Designing a minibinder for ATP synthase subunit delta

The binder covers a mostly helical surface of ATP synthase subunit delta from Bacilli, where valine, leucine and isoleucine side chains lie among charged and polar ones.

Target sequence: MNRKYVVARTYGKALFTEAIQLKSVSEIYQEMLQLREVYRQVPDLGDILSDDRLTVYEKVNIVKDLENSFSDTVGKFIHTVYDYGRMNEMPAIIDEFEHLYYEQFGIIVVDVTTAVALNMDQRHDLEERLAIQFHANKVVIRPKINPSIMGGMVIESEHRVIDQSIRNELSEIHAALLK

Starting binder, 77 residues: MREKLRKLRLEIMYVIALAKLEAKAEKQGEEPFTEEEKEALAEIVKRYFERYGDRHLNFSDEEDRRFVREEFEKLLA

Folding the sequences together gives this model.
């Protein structure tokens, strides 16, 4: 059993459940994104906070910097994760919170492969069209570029794959993107 | 080790400050920070940390907002 997934599920679900009770899910999600960015820009952060060669005082100063940068709820959550020695698992905890957030709000994540990058308008239009087709409240596109497909797009989600070979079957999406 | 930790705390403060300011700009329909603006913010955070020590840059604090605004005017003028 992978201990990392168990911890991420436990802590992520606990925070999400509290966020629901406080009716602050969207606000807390935004803070989770900000915290994820800290870990992305400071990739050693979890290892530093787990390094027993540092004094407790030195680690606490960094943790207090994090706690004081966010809401009371997220600050207390960070404190708890630190107290249980799980700061190096925070990215996975954030991933689980995000997964629950997407499930709660009907958000579907879709990988879209194109031969050339989509501009912002094309991406926005495609997200709107895919939300209708997938019967979702919102679609979030993760763009991928693969010149080998030559043209059109490959659309993948957890539930299905839509290949370029289906361009005639998806004429509404094609027409919307071109009009 | 202590100098490394000081640099780490400074970088954390910068990353959070940038994330919060860009979220505000997006809510107001403004463009993300340019590279010049990002460089200026990094210097502002450094100056704040050097002047105030262990105090956090707090955008709910009017004096901290004034500090950031005035430093941007100096650096981007």
């Amino acid at each position: 059993m992978n201990r990392k997934y168990v911890v991420a599920r436990t802590y992520g679900k606990a925070l999400f459940t509290e966020a629901i009770q406080l009716k602050s899910v969207s606000e807390i999600y935004q803070e989770m994104l900000q915290l994820r960015e800290v870990y992305r820009q400071v990739p050693d952060l979890g290892d530093i906070l787990s390094d027993d060669r540092l004094t407790v005082y030195e680690k606490v100063n960094i943790v207090k910097d994090l706690e004081n940068s966010f809401s009371d709820t997220v600050g207390k959550f960070i404190h708890t994760v630190y107290d249980y020695g799980r700061m190096n698992e925070m990215p996975a905890i954030i991933d689980e919170f995000e997964h629950l957030y997407y499930e709660q709000f009907g958000i579907i994540v879709v990988d879209v492969t194109t031969a050339v990058a989509l501009n912002m308008d094309q991406r926005h239009d495609l997200e709107e069209r895919l939300a209708i087709q997938f019967h979702a409240n919102k679609v979030v596109i993760r763009p991928k570029i693969n010149p080998s497909i030559m043209g059109g797009m490959v659309i993948e989600s957890e539930h299905r794959v839509i290949d370029q070979s289906i361009r005639n079957e998806l004429s509404e999406i094609h027409a919307a993107l071109l009009k | 080790m202590r100098e490394k930790l000081r640099k780490l705390r400074l970088e954390i403060m910068y990353v959070i400050a940038l994330a919060k300011l860009e979220a505000k700009a997006e809510k107001q329909g403004e463009e993300p920070f340019t590279e010049e603006e990002k460089e200026a913010l990094a210097e502002i955070v450094k100056r704040y940390f050097e002047r105030y020590g262990d105090r956090h840059l707090n955008f709910s604090d009017e004096e901290d907002r004034r500090f950031v605004r005035e430093e941007f005017e100096k650096l981007l003028a």

The binder's first helix makes most of the contacts. Each candidate carries substitutions made on the template, meaning the best design so far. All structures here are modelled, and every verdict on binding is a prediction drawn from them rather than a measurement.

1. What does L5→I/K20→R do at opposite ends of the first helix's binding face? It brings a predicted loss, so the starting design remains the template. Binder L5 rests against target E58, whereas isoleucine meets target L54 instead. Arginine reproduces the hydrogen bonds of K20 to the target's Q34 and S69 backbone. The altered packing makes position 5 the likelier cause, though neither substitution is tested alone.

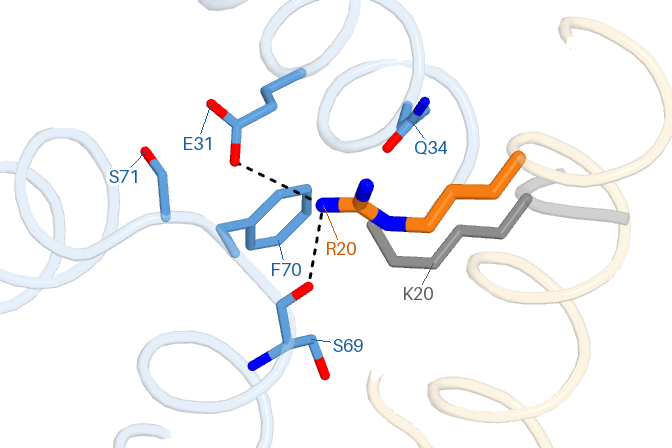
K20→R near target Q34, S69 and F70, with the old side chain gray, the new one orange and target residues blue. Only one of the repeated predictions is pictured each time, with dashes for its possible hydrogen bonds; only those that persist from model to model count as bonds in the text.

2. How does the binder take R2→G/I16→Y? The predicted loss is large, and both are discarded. Binder R2, in the opening loop, has no stable partner, while I16 sits against target V38, S69 and F70. The candidate cannot be placed reliably on the target. Tyrosine may be too bulky for that patch, and glycine may loosen the start of the helix.

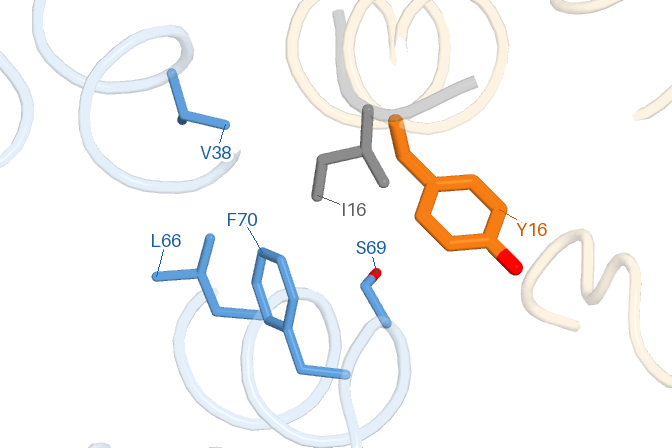
I16→Y overlaid on the template's pose, beside target V38, L66, S69 and F70.

3. Does E11→D/K74→E make a difference? The prediction hardly moves, and the template stays. Binder E11 lies against target V42, which the shorter aspartate only grazes. Position 74, on the third helix, makes no lasting contact with either charge, which probably explains why the reversal is tolerated.

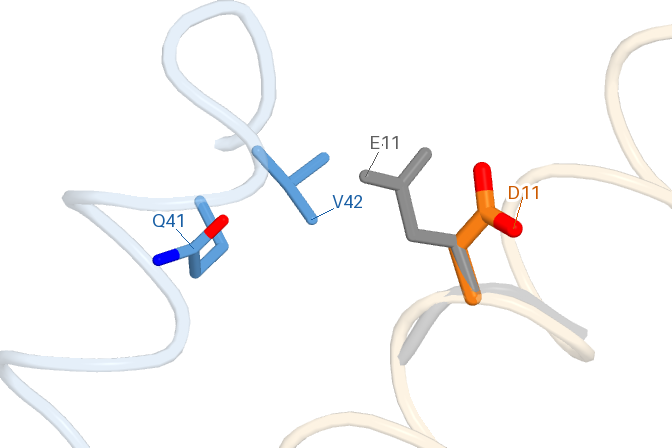
E11→D beside target Q41 and V42.

4. What comes of L8→F/V15→A, both on the first helix? A predicted gain makes this the new template. Leucine touches target V42 and I48, and phenylalanine extends that reach to D44, L45 and I62. Alanine keeps target V38 and Q41 but gives up E37, while binder I12 moves from target V38 to V42 and L45. A larger hydrophobic group at one site and a smaller one at the other may seat the helix better, though the credit cannot be divided.

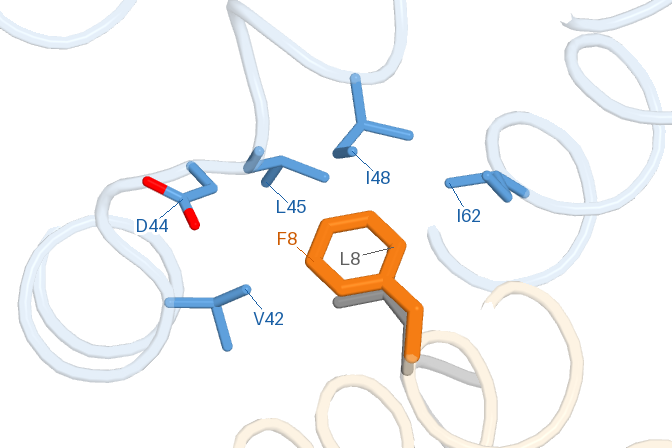
L8→F among target V42, D44, L45, I48 and I62.

5. And K20→T/A23→K, farther along that helix? This pair is dropped after a large predicted loss. In the template, K20 hydrogen-bonds to the target's Q34 and S69 backbone, and A23 also touches Q34. No dependable binding arrangement emerges for the candidate. Threonine is probably too short to make those bonds, and lysine may crowd the space that alanine fills.

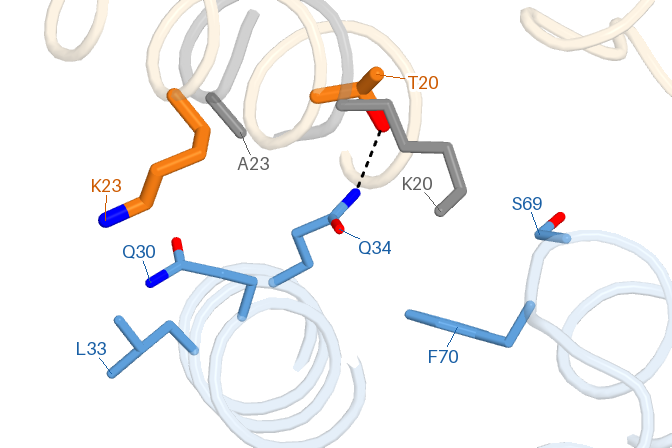
K20→T/A23→K near target Q30, L33, Q34 and S69.

6. Where does A19→K/A23→V lead? It leads to a large predicted loss, leaving the template unchanged. Both binder alanines lie against target Q34, and A19 also meets target E37. The new contacts are uncertain. Lysine could in principle pair with that glutamate, but the result suggests that the helix passes too close here to accommodate one or both larger side chains.

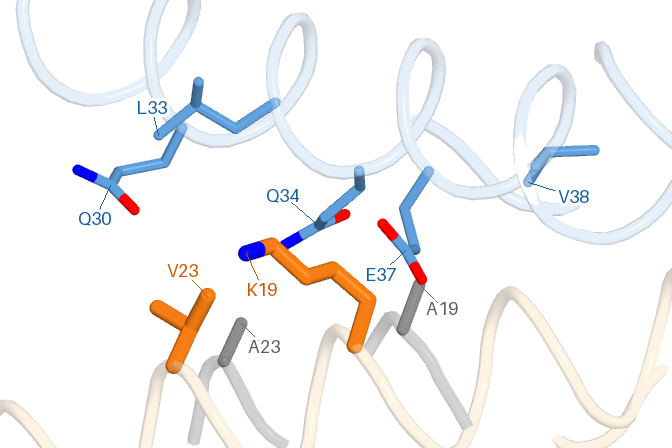
A19→K/A23→V facing target Q30, Q34 and E37.

7. What happens with L5→Y/H56→P? The result is a predicted gain, and both substitutions enter the template. Tyrosine keeps leucine's contacts with target L54 and E58, adds I62 and hydrogen-bonds to N61. In the binder's loop, proline still rests on target K64 and D65, without histidine's hydrogen bond to D65. Binder R2 also gains a bond to the target's R53 backbone. A ring with a polar tip plausibly suits the mixed surface at position 5, though proline may help by stiffening the loop.

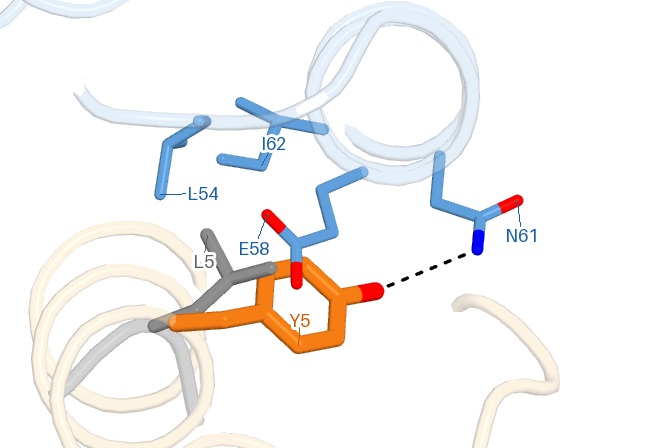
L5→Y with target L54, E58, N61 and I62.

8. How does E11→K/A15→V fare? It suffers a large predicted loss and is set aside. Lysine retains the contact with target V42, and valine regains target E37, but the binder shifts. Its I12 and I16 pick up contacts, while its Y5 and F8 leave target L54 and its R2 loses the bond to target R53. Extra bulk at position 15 may lever the helix's start away, although the charge reversal could also contribute.

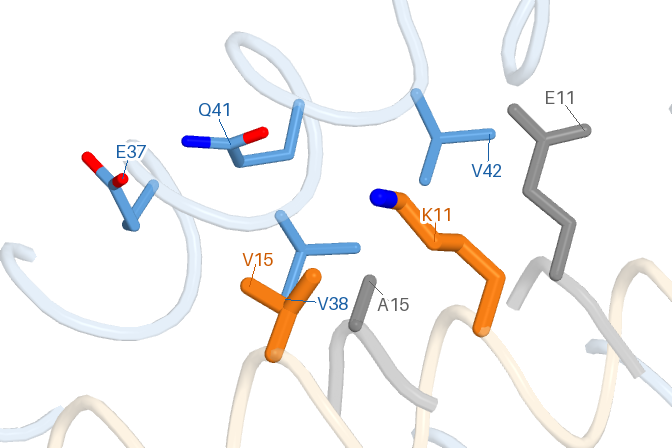
E11→K/A15→V alongside target E37, V38, Q41 and V42.

9. What is the effect of I16→N/P56→Y? A large loss is predicted, so neither is kept. Binder I16 nestles against target V38, D65 and L66, and P56 against target K64 and D65. With no trustworthy model of the new complex, the reason is an inference: asparagine puts a polar amide on a largely hydrophobic patch, and tyrosine may reshape the loop.

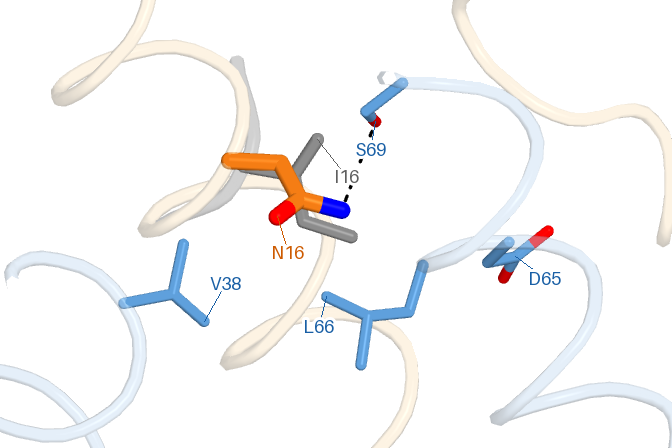
I16→N near target V38, D65, L66 and S69.

10. What about F8→H/A15→L? The template stands, as this candidate shows a large predicted loss and no clear binding position. Binder F8 now lies on target I48 and L54, and A15 on target V38 and Q41. Histidine offers a more polar ring, while leucine may overfill position 15, in line with the loss that accompanies valine there.

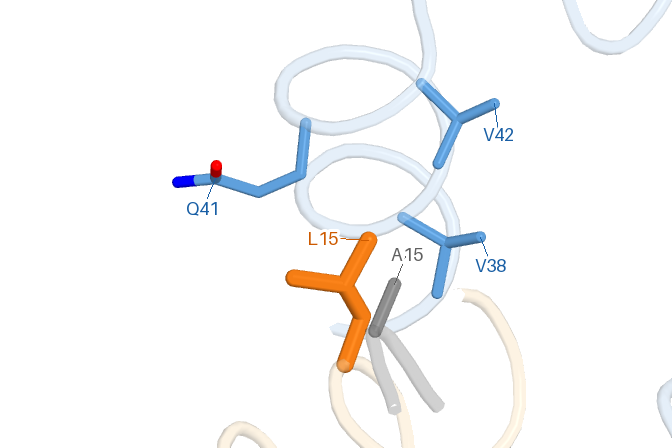
A15→L opposite target V38, Q41 and V42.

11. How do the aromatic side chains of F8→Y/E11→F compare with the template? They come out about level in the prediction and are not adopted. Tyrosine keeps target I48 and trades L54 for R53, to which it hydrogen-bonds. Phenylalanine at position 11 covers target Q41 as well as V42. The contacts do not explain why these additions bring no benefit.

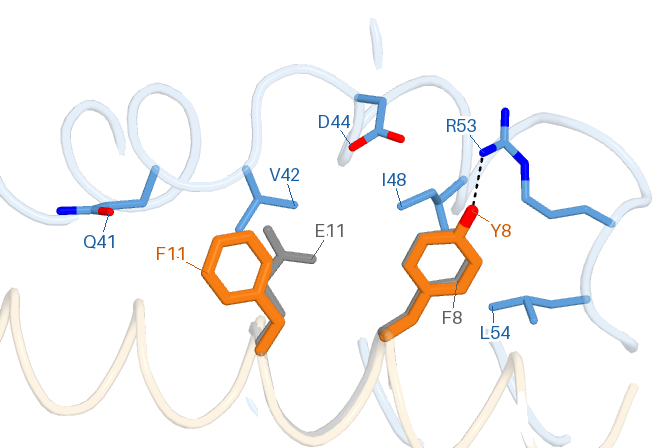
F8→Y/E11→F with target Q41, V42, I48, R53 and L54.

12. What follows from K4→R/F8→E, early in the first helix? The pair yields a predicted gain and is carried forward. Where lysine only brushes target R53, arginine lies against both R53 and L54. Glutamate keeps the contact with target I48, gives up L54 and forms a salt bridge with R53, despite sitting near the target's negatively charged D44. Binder R9 also reaches target I62, and binder I12 reaches target I48. Closer engagement of the R53 loop seems to outweigh the repulsion, though neither substitution is isolated.

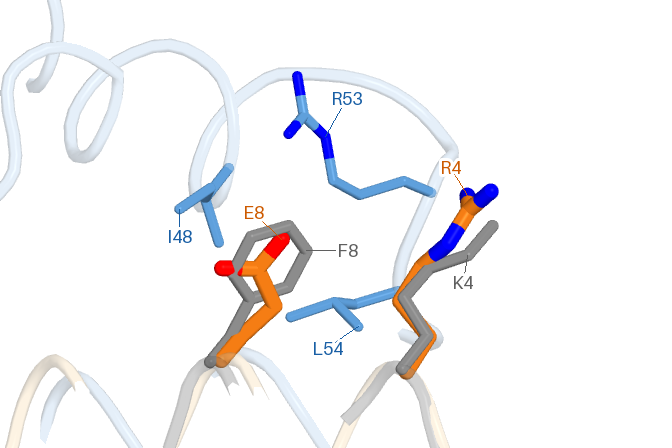
K4→R/F8→E beside target I48, R53 and L54.

13. Does R2→Q/I16→M change the picture? It gives a predicted loss, and the template is retained. Binder R2 makes a salt bridge with target E58 and a hydrogen bond to the target's R53 backbone, both of which vanish with glutamine. Methionine touches the same target residues as isoleucine: V38, D65 and L66. This points toward the missing arginine, although methionine's flexibility may also carry a cost.

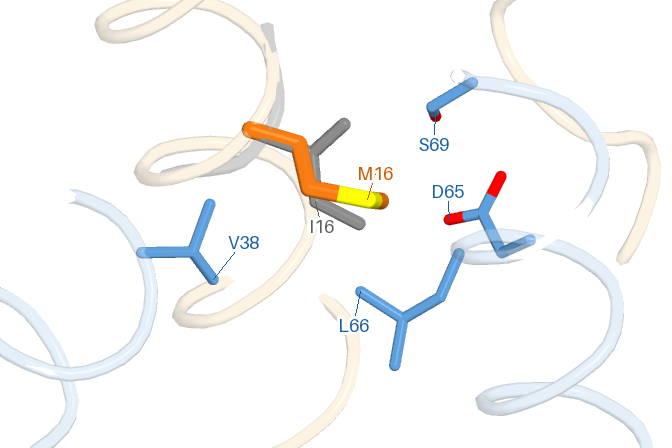
I16→M against target V38, D65, L66 and S69.

14. How does the design respond to L18→A/D54→R? It responds with a large predicted loss, and both are left behind. Binder L18 only skims target Q41, but D54, in the binder's loop, hydrogen-bonds to target Y57 and N61. The candidate's placement is unresolved. Arginine cannot accept hydrogen bonds as aspartate does, which may be the cause, though trimming L18 could also disturb the binder's own fold.

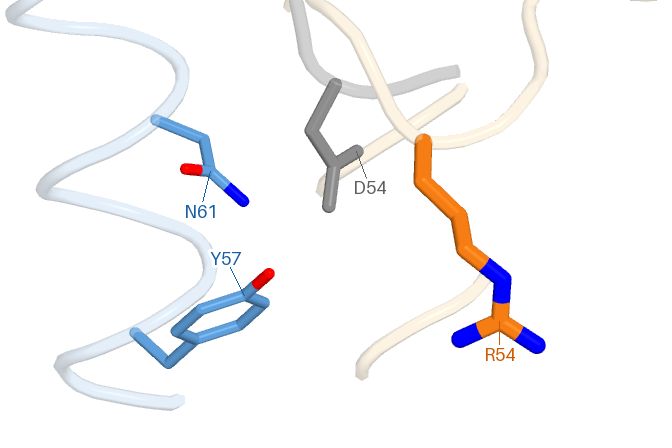
D54→R overlaid on the template's pose, next to target Y57 and N61.

15. What does Y5→K/A23→L bring? Another large predicted loss leaves the template in place. Binder Y5 lies against target E58 and I62 and bonds to N61, while A23 touches target Q34. No reliable contacts are available for their replacements. Lysine might pair with target E58 but lacks the ring's broad surface, and leucine may be too big, as every enlargement tried at position 23 accompanies a loss.

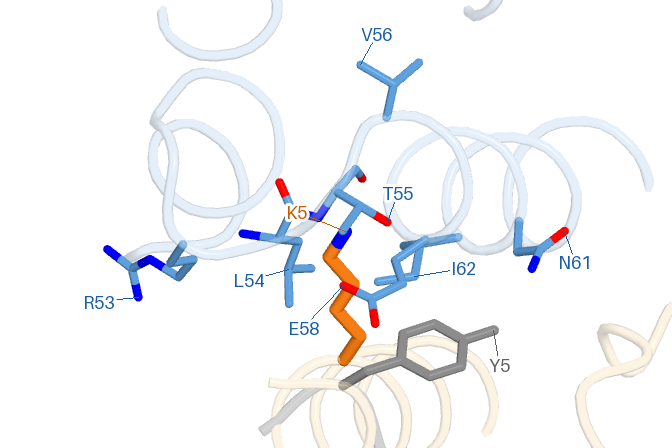
Y5→K overlaid on the template's pose, near target L54, E58, N61 and I62.

16. How does I16→K/D54→P turn out? The predicted loss is large, with no settled binding mode, and the pair is not kept. Lysine would bring a charge to the spot where I16 meets target V38 and L66, a cost that nearby target D65 may not repay. Proline removes the carboxylate that bonds to target Y57 and N61. Either change could account for the result.

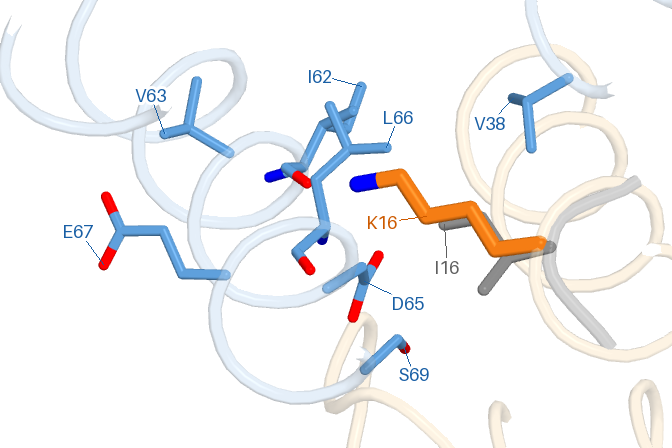
I16→K overlaid on the template's pose, among target V38, I62, D65 and L66.

17. What results from R4→Y/R9→L? The candidate takes a large predicted loss, so both arginines stay. Binder R4 rests on target R53 and L54, while R9 touches target I62 and forms a salt bridge with D65. The new complex is too uncertain to read. Leucine cannot make that bridge, and removing two positive charges may suit this rather acidic surface poorly.

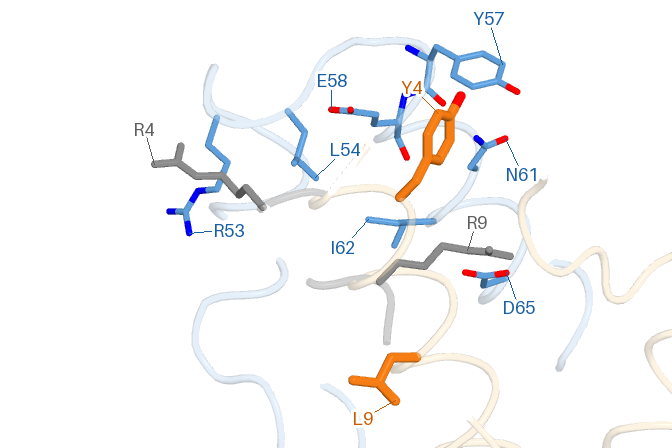
R4→Y/R9→L overlaid on the template's pose, with target R53, L54, I62 and D65.

The best design overall is candidate 12, a large predicted gain over the start. It carries K4→R/L5→Y/L8→E/V15→A/H56→P.

Final sequence: MRERYRKERLEIMYAIALAKLEAKAEKQGEEPFTEEEKEALAEIVKRYFERYGDRPLNFSDEEDRRFVREEFEKLLA

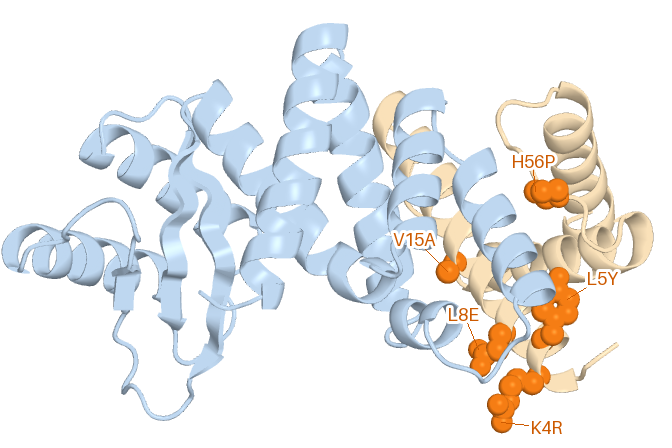
The whole final complex, with the target pale blue, the binder pale orange and side chains that differ from the start as orange spheres.

The predictions favor a helix with a hydrophobic centre and polar anchors on either side. Binder I12 covers target V42, L45, I48 and I62, while binder I16 covers target V38 and L66. Small side chains are preferred at binder positions 15, 19 and 23, where alanines face the target helix running through Q34 and Q41.

Toward the binder's start, the favored side chains combine packing with polar reach: R2 for target E58, R4 and E8 for the target's R53 loop, Y5 for target N61 and I62, and R9 for target D65. Position 8 also accommodates phenylalanine or tyrosine. Farther along, binder K20 bonds to the target's Q34 and S69 backbone. The binder's loop supplies D54 as a hydrogen-bond acceptor for target Y57 and N61, and P56 against target K64 and N68.

Because substitutions come in pairs, advice on single positions remains an inference. Within that limit, the predictions argue against polar, charged or aromatic replacements for binder I16, added bulk at the three alanines, and removing the polar contacts of binder R2, Y5, R9, K20 or D54.